# Tuning a minibinder against a Chloroflexota thymidylate synthase

One tyrosine on a strand of the target lay where a loop, a strand and both helices of an 87-residue minibinder converged. The target was thymidylate synthase from Chloroflexota, possibly a single domain of it.

Target sequence: MNALSNNIGAPDITAQSIITATPNQVSSTLGEEAAILDPEQGEYYGLDEVGALIWNTIQQPATVAAICAVVMAEYDVEPAECEADVIALVSELHNAGLVEVK

Starting binder: SDEDLELPPHFLGGDYGRYANLTDAEKDDRTIPLMQAMQEPLARLVERLRRSGEDEEAYERNVRIHRAADRKIERLKERQRRYRAAQ

Co-folded model of the target and the binder:
């Protein structure tokens, strides 16, 4: 199998990837955290403060780069670390069916 | 199946430190308020689906989820009370 197909079940997410929350889930903020319900699967998800900020940002389409800018405006984190953390969380959200990646 | 929800909540981003190593009691303490916070938005979704009448399957599914979540919340609260009484 060649390298182009080795990302089974996960998209190639880069700084230019556009991330948007999928329709049809319900979410709410509790303090600085967020909760998400996927009513299709009956699954609840919890997000810490940084995750909640990211989730709120992607309620409208945003590039990974734009998400990182929002995070760095609120948190003292190096750009490369922020990008890696955002990509990791977006990948988890995508695997859960909670976001679209374009 | 549609009779039992898979609960408790998944904690995405847990490697960021705040959710690591939670005890069962701490998970219940965080799960209960998160599920309670979702009940009002879910009830509003259920009412919107009822009024539109455009997708009866979605309406019936979300009614079931709302009721099952209420039952799960009460079971978690009962477990929390028992754990605390045993302290």
């Amino acid at each position: 199998m060649n390298a182009l197909s080795n990302n089974i079940g996960a998209p190639d997410i880069t700084a230019q990837s556009i991330i948007t929350a999928t329709p049809n889930q319900v979410s709410s903020t509790l303090g600085e955290e967020a909760a998400i319900l996927d009513p299709e699967q009956g699954e609840y998800y919890g997000l810490d403060e940084v995750g909640a900020l990211i989730w709120n940002t992607i309620q409208q389409p945003a590039t990974v780069a734009a998400i990182c800018a929002v995070v760095m405006a609120e948190y003292d984190v190096e750009p490369a670390e922020c990008e890696a953390d955002v990509i990791a969380l977006v990948s988890e959200l995508h695997n859960a069916g909670l976001v679209e990646v374009k | 199946s549609d009779e039992d929800l898979e609960l408790p909540p998944h904690f995405l981003g847990g490697d960021y430190g705040r959710y690591a190593n939670l005890t069962d009691a701490e998970k219940d303490d965080r799960t209960i308020p998160l599920m309670q916070a979702m009940q009002e938005p879910l009830a509003r979704l259920v009412e919107r689906l009822r009024r539109s009448g455009e997708d009866e399957e979605a309406y019936e599914r979300n009614v079931r989820i709302h009721r099952a979540a209420d039952r799960k919340i009460e079971r978690l609260k009962e477990r929390q009370r028992r754990y605390r009484a045993a302290q």

That tyrosine, Tyr44, sat among hydrophobic target residues such as Leu30, Ala35 and Leu37, with acidic ones nearby. In each round, a script made one or two swaps in the baseline, the best binder so far. The structures were modeled, so every effect on binding is a prediction, not a measurement.

## Round 1: Phe11Leu and Ala37Gly

Phe11, on the binder's strand, rested on the target's Gly46, while Ala37, in the first helix, grazed the target's Ser28. The pair ranked lower and was dropped. The variant could not be placed reliably. Leucine may have covered the glycine less well than a flat ring, or Gly37 may have loosened the helix.

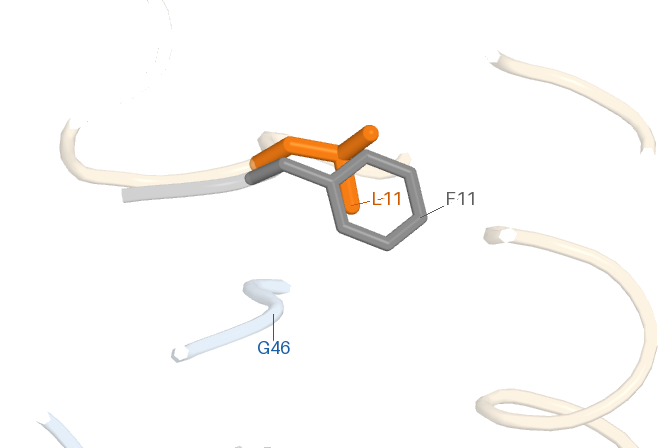
Phe11Leu beside target Gly46, with the old side chain gray, the new one orange and target residues blue. These views use one predicted model apiece and draw its polar contacts as dashes; the discussion ignores those that don't recur across predictions.

## Round 2: Arg18Leu and Asn62Phe

The binder's loop residue Arg18 formed a salt bridge with target Glu49, and Asn62, in the second helix, brushed target Pro39. Together these swaps were predicted to be harmful. The binding pose became uncertain, plausibly through the lost charge pair, although the bulky Phe62 could have contributed.

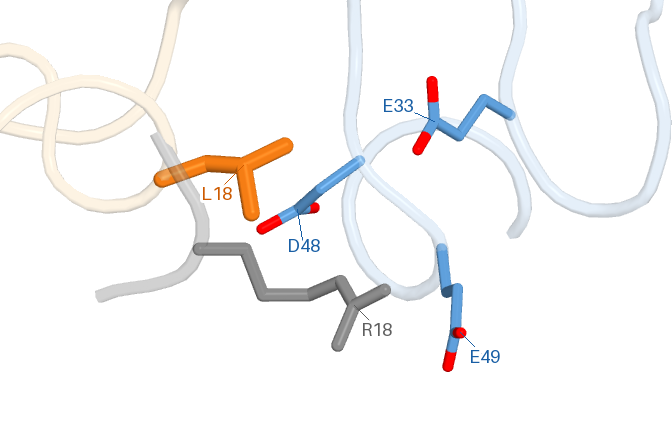
Arg18Leu near target Glu33, Asp48 and Glu49.

## Round 3: Phe11His

This time the binder's Phe11, over target Gly46, changed alone. The variant underperformed in silico and gave no dependable pose. Histidine is flat but smaller and more polar, so this result and round 1 were consistent with a preference for a large hydrophobic ring.

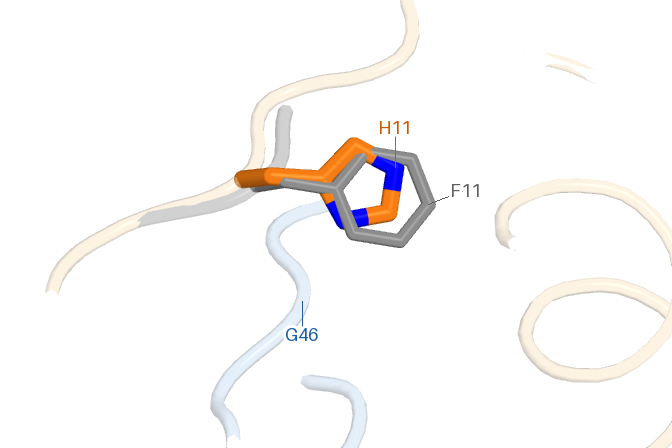
Phe11His beside target Gly46.

## Round 4: His10Phe and Gln39Val

His10, on the binder's strand, hydrogen-bonded to target Glu43, lay against Tyr45 and paired its backbone with Tyr44 and Gly46. The binder's Gln39, in the first helix, just reached Tyr44. The double swap ranked lower, with no trustworthy placement. Phenylalanine cannot make histidine's side-chain hydrogen bond and valine suits helices poorly, so either could have been responsible.

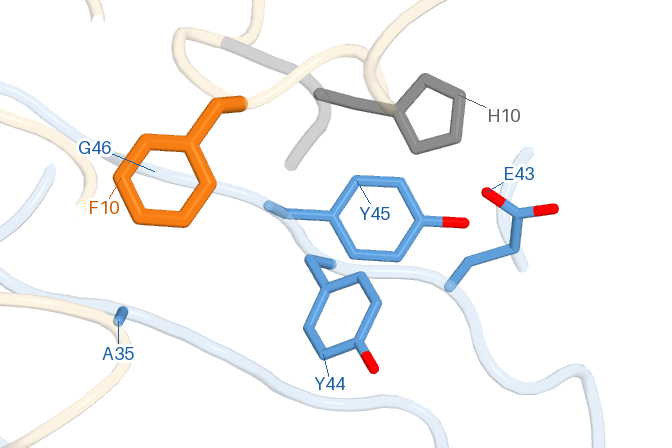
His10Phe among target Glu43, Tyr44, Tyr45 and Gly46.

## Round 5: Lys27Tyr and Leu34Gly

In the binder's first helix, Lys27 had no consistent partner, whereas Leu34 nestled against target Leu30 and Ala35. This variant was predicted to bind far more weakly. Its pose was unresolved. Glycine probably cost both hydrophobic packing and helix stability, though its effect was not separated from that of Tyr27.

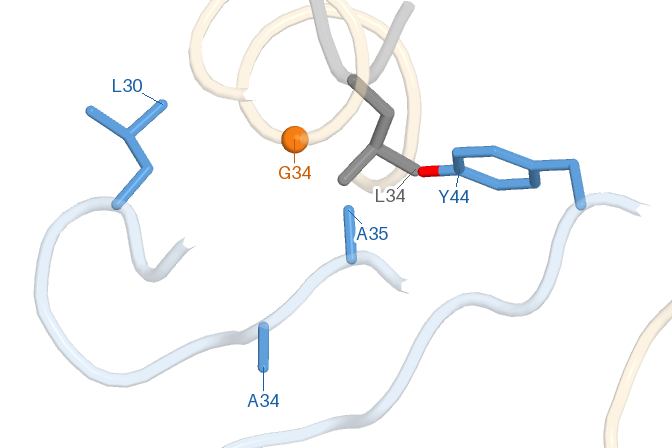
Leu34Gly facing target Leu30, Ala34, Ala35 and Tyr44.

## Round 6: Gly13Arg and Tyr19Gly

In the binder's loop, Gly13 skimmed target Leu89 and Glu92, while Tyr19 hydrogen-bonded to target Glu33 and leaned on Asp48. The result ranked lower, leaving the starting design as the baseline. No reliable complex emerged. Removing the tyrosine may have unmoored the loop, or arginine may have crowded it.

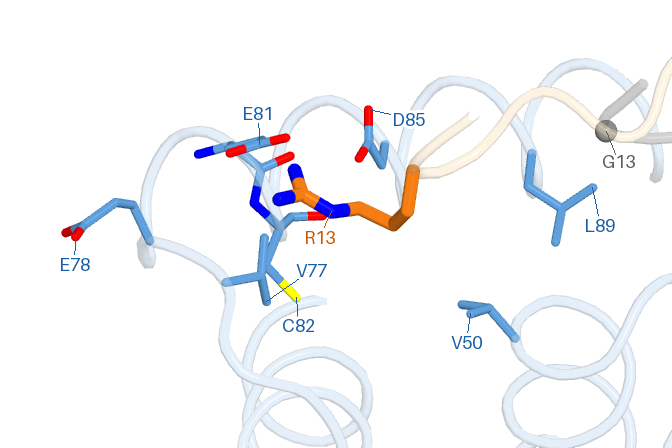
Gly13Arg, with the variant laid onto the earlier design's pose, near target Glu81, Asp85 and Leu89.

## Round 7: Met38Ile

From the binder's first helix, Met38 reached into a patch formed by target Val26, Ser27, Ala35, Ile36, Leu37 and Tyr44. The isoleucine variant was predicted to bind far more tightly and became the baseline.

Ile38 touched the same residues, suggesting that a branched, less flexible side chain fitted them better. Elsewhere, the binder's Tyr16 gained a hydrogen bond to target Glu33 and contact with Gly46, and the binder's Leu34 reached target Tyr44.

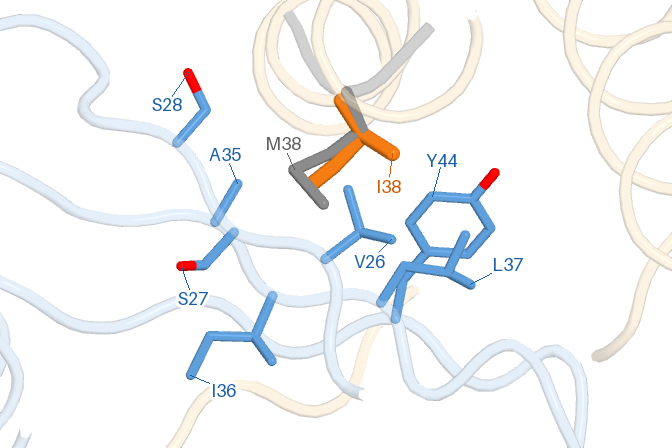
Met38Ile among target Val26, Ser27, Ala35, Ile36, Leu37 and Tyr44.

## Round 8: Ile65Trp

Ile65, in the binder's second helix, sat against target Leu37 and Pro39. Tryptophan underperformed in silico. It hydrogen-bonded to the Pro39 backbone and touched target Gly42 but gave up Leu37, and the new contacts apparently did not repay the lost hydrophobic fit.

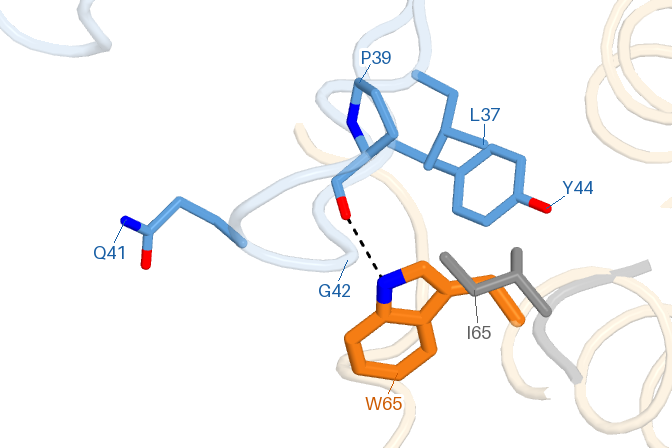
Ile65Trp near target Leu37, Pro39 and Gly42.

## Round 9: Arg61Ala

Arg61, also in the binder's second helix, lay along target Glu40. Trimming it to alanine was predicted to be very harmful. Ala61 made no lasting contact, suggesting that arginine's reach, and perhaps its charge, mattered beside this acidic loop.

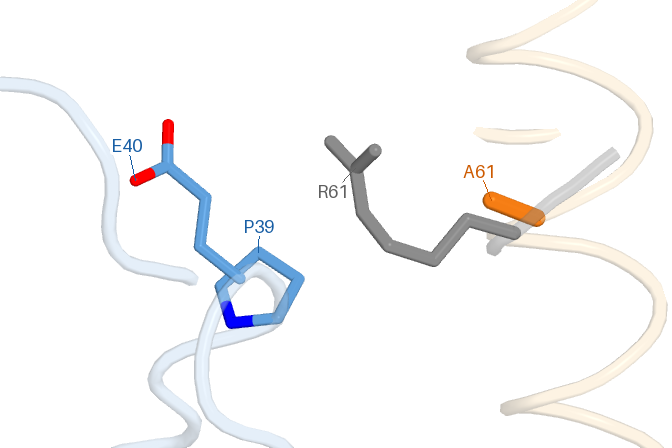
Arg61Ala opposite target Pro39 and Glu40.

## Round 10: Met35Gly and Ile65Val

Met35, in the binder's first helix, touched target Tyr44, and the binder's Ile65 still met target Leu37 and Pro39. Shrinking both ranked far lower. The variant could not be positioned with confidence. Both swaps removed hydrophobic bulk, and glycine may also have weakened the helix, but their shares were unknown.

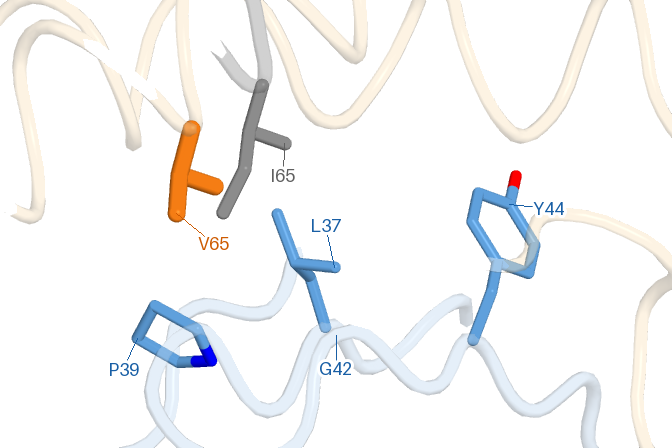
Ile65Val near target Leu37, Pro39, Gly42 and Tyr44.

## Round 11: Val46Ile and Gln80Arg

Neither Val46, in the binder's first helix, nor Gln80, in its second, consistently touched the target. The pair outperformed the baseline in silico and was carried forward. The new residues made no regular contact either, so the interface did not explain the gain.

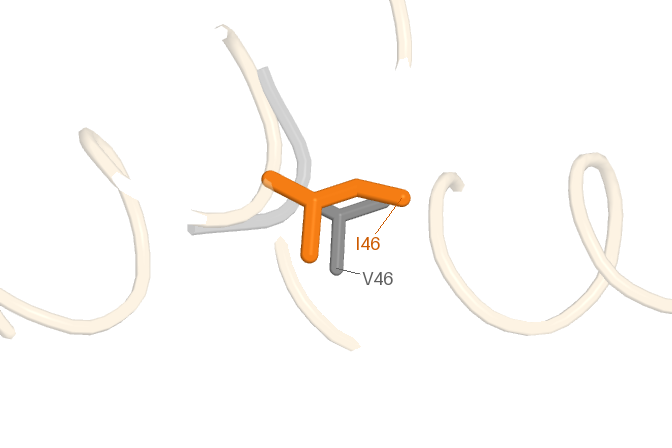
Val46Ile, with no target residue close enough to draw.

## Round 12: Pro9Phe and Tyr16Phe

Pro9, on the binder's strand, rested on target Tyr44. The binder's loop residue Tyr16 hydrogen-bonded to target Glu33 and also touched Gly46, Leu47 and Asp48. The combination was predicted to be helpful, and both swaps joined the baseline.

Phe9 spread across target Tyr44, Tyr45 and Gly46, while Phe16 only grazed Asp48. The binder's Leu12 reached target Leu93, and its Arg18 added a salt bridge to Glu33 and a backbone hydrogen bond to Asp48. Binder residues Phe11, Leu34 and Ala37 lost their packing against target Gly46, Tyr44 and Leu30, respectively. Broader strand coverage may have outweighed the losses, but neither swap was tested alone.

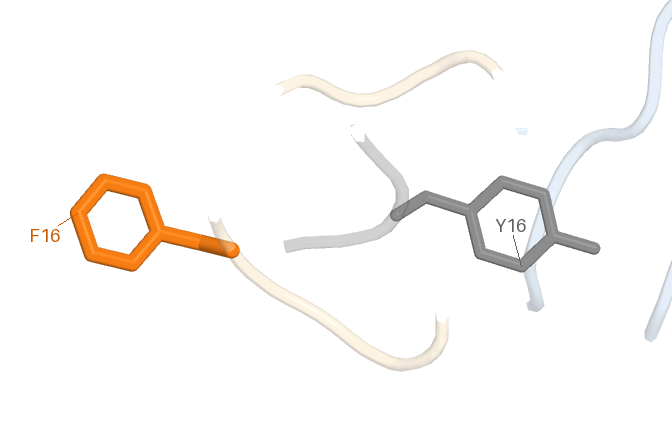
Tyr16Phe, with the old binder laid onto the new pose and no target residue close enough to draw.

## Round 13: Ala37Val and Leu42Glu

In the binder's first helix, Ala37 made a backbone hydrogen bond to target Ser28, and Leu42 touched target Val26 and Leu37. The pair was predicted to be harmless, ranking about the same, and was not kept. Val37 lay against target Ser28 and Leu30, while Glu42 retained only Leu37. A gain and a loss may have canceled.

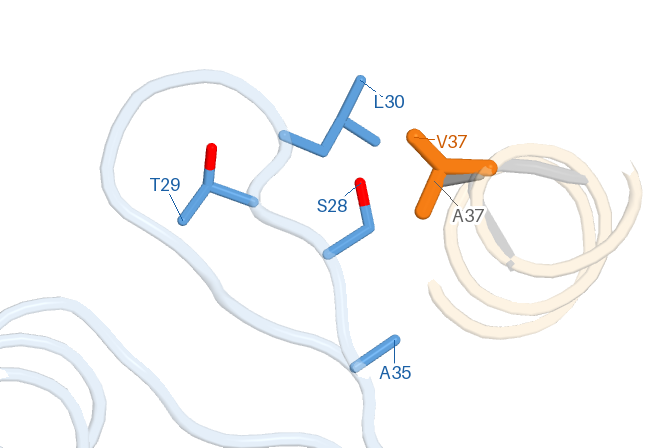
Ala37Val beside target Ser28, Thr29, Leu30 and Ala35.

## Round 14: Asn62His

Asn62, in the binder's second helix, made only glancing contact with target Pro39. Histidine left the ranking essentially unchanged, so the baseline stayed. His62 settled against Pro39 and the binder's Leu12 reached target Glu92, but these contacts seemingly added little.

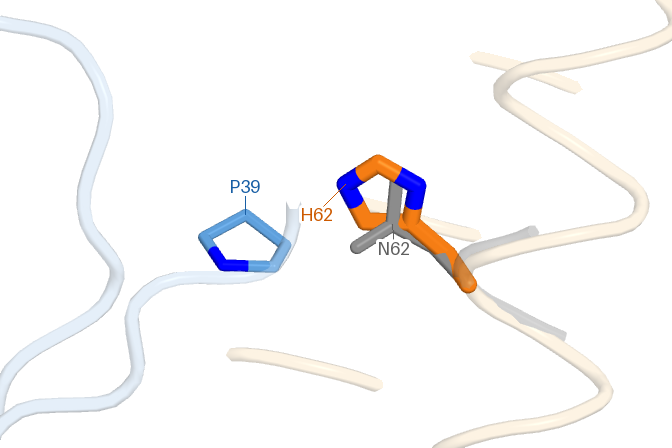
Asn62His beside target Pro39.

## Round 15: Leu7Glu

Leu7, in the loop before the binder's strand, covered target Gly42 and Tyr44. With glutamate there, the design was predicted to bind more weakly. Glu7 found no stable partner, the binder's Leu42 lost target Val26, and its Ile65 picked up Gly42. A negative charge was probably a poor substitute for hydrophobic cover on this acidic target.

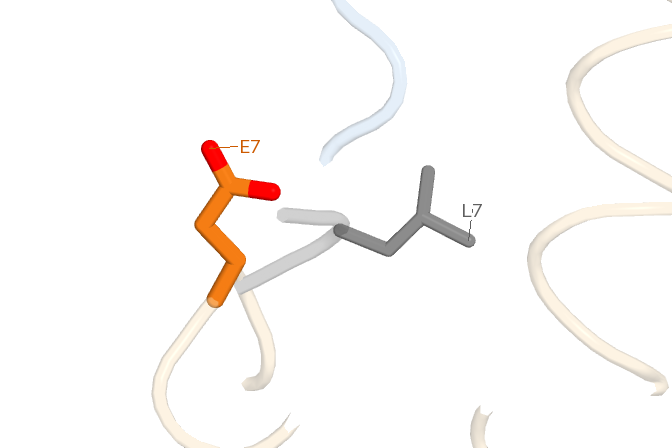
Leu7Glu, with the old binder laid onto the new pose and no target residue close enough to draw.

## Round 16: Met35Val and Ala37Pro

In the binder's first helix, Met35 leaned on target Tyr44, and Ala37 held its backbone hydrogen bond to target Ser28. These swaps ranked lower and were discarded. Val35 still met Tyr44, but Pro37 only brushed Ser28. The lost bond, or helix strain from either new residue, could have explained the drop.

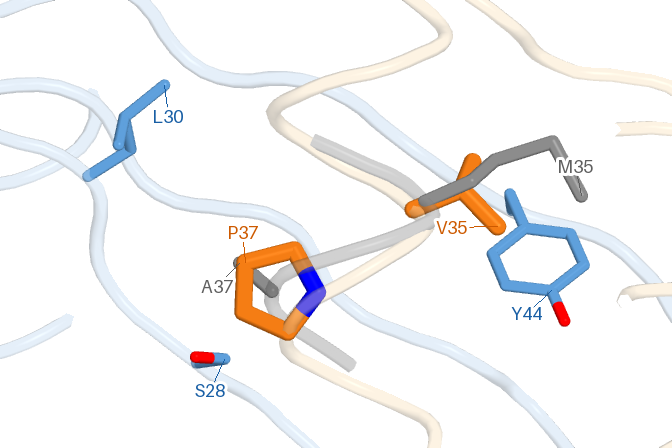
Ala37Pro and Met35Val near target Ser28, Leu30 and Tyr44.

## The final design

The best design came from round 12 and ranked far higher than the start. It carried Pro9Phe, Tyr16Phe, Met38Ile, Val46Ile and Gln80Arg, and its interface was predicted with confidence.

Final binder: SDEDLELPFHFLGGDFGRYANLTDAEKDDRTIPLMQAIQEPLARLIERLRRSGEDEEAYERNVRIHRAADRKIERLKERRRRYRAAQ

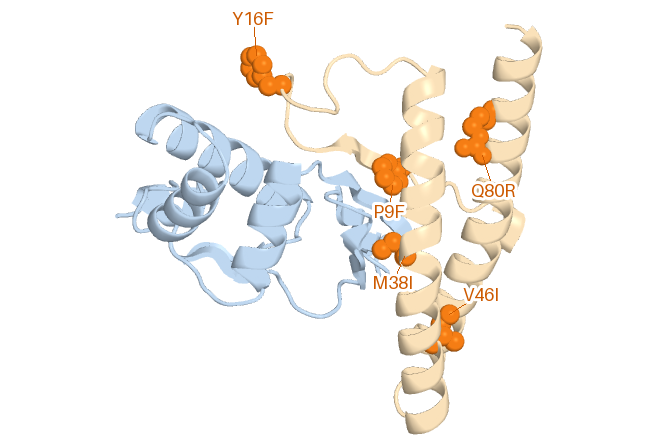
The whole final complex, with the target pale blue, the binder pale orange and side chains that differ from the start as orange spheres.

## What this target wanted

The predictions favored a binder strand paired with the backbone of target Tyr44 and Gly46, surrounded by hydrophobic side chains. The clearest single gain was branched isoleucine at binder position 38. Single swaps also supported keeping aliphatic Leu7 and Ile65, the long, positive Arg61 and, in the starting design, aromatic Phe11.

Paired swaps gave less certain support to the binder's hydrophobic Phe9, Leu34 and Met35, and to His10, Arg18 and Tyr19 as polar partners for the target's acids.

The predictions argued against glycine or proline on the first helix's contact face, although those swaps always came in pairs. They also disfavored an acid at binder position 7, a short side chain at 61 and an oversized ring at 65.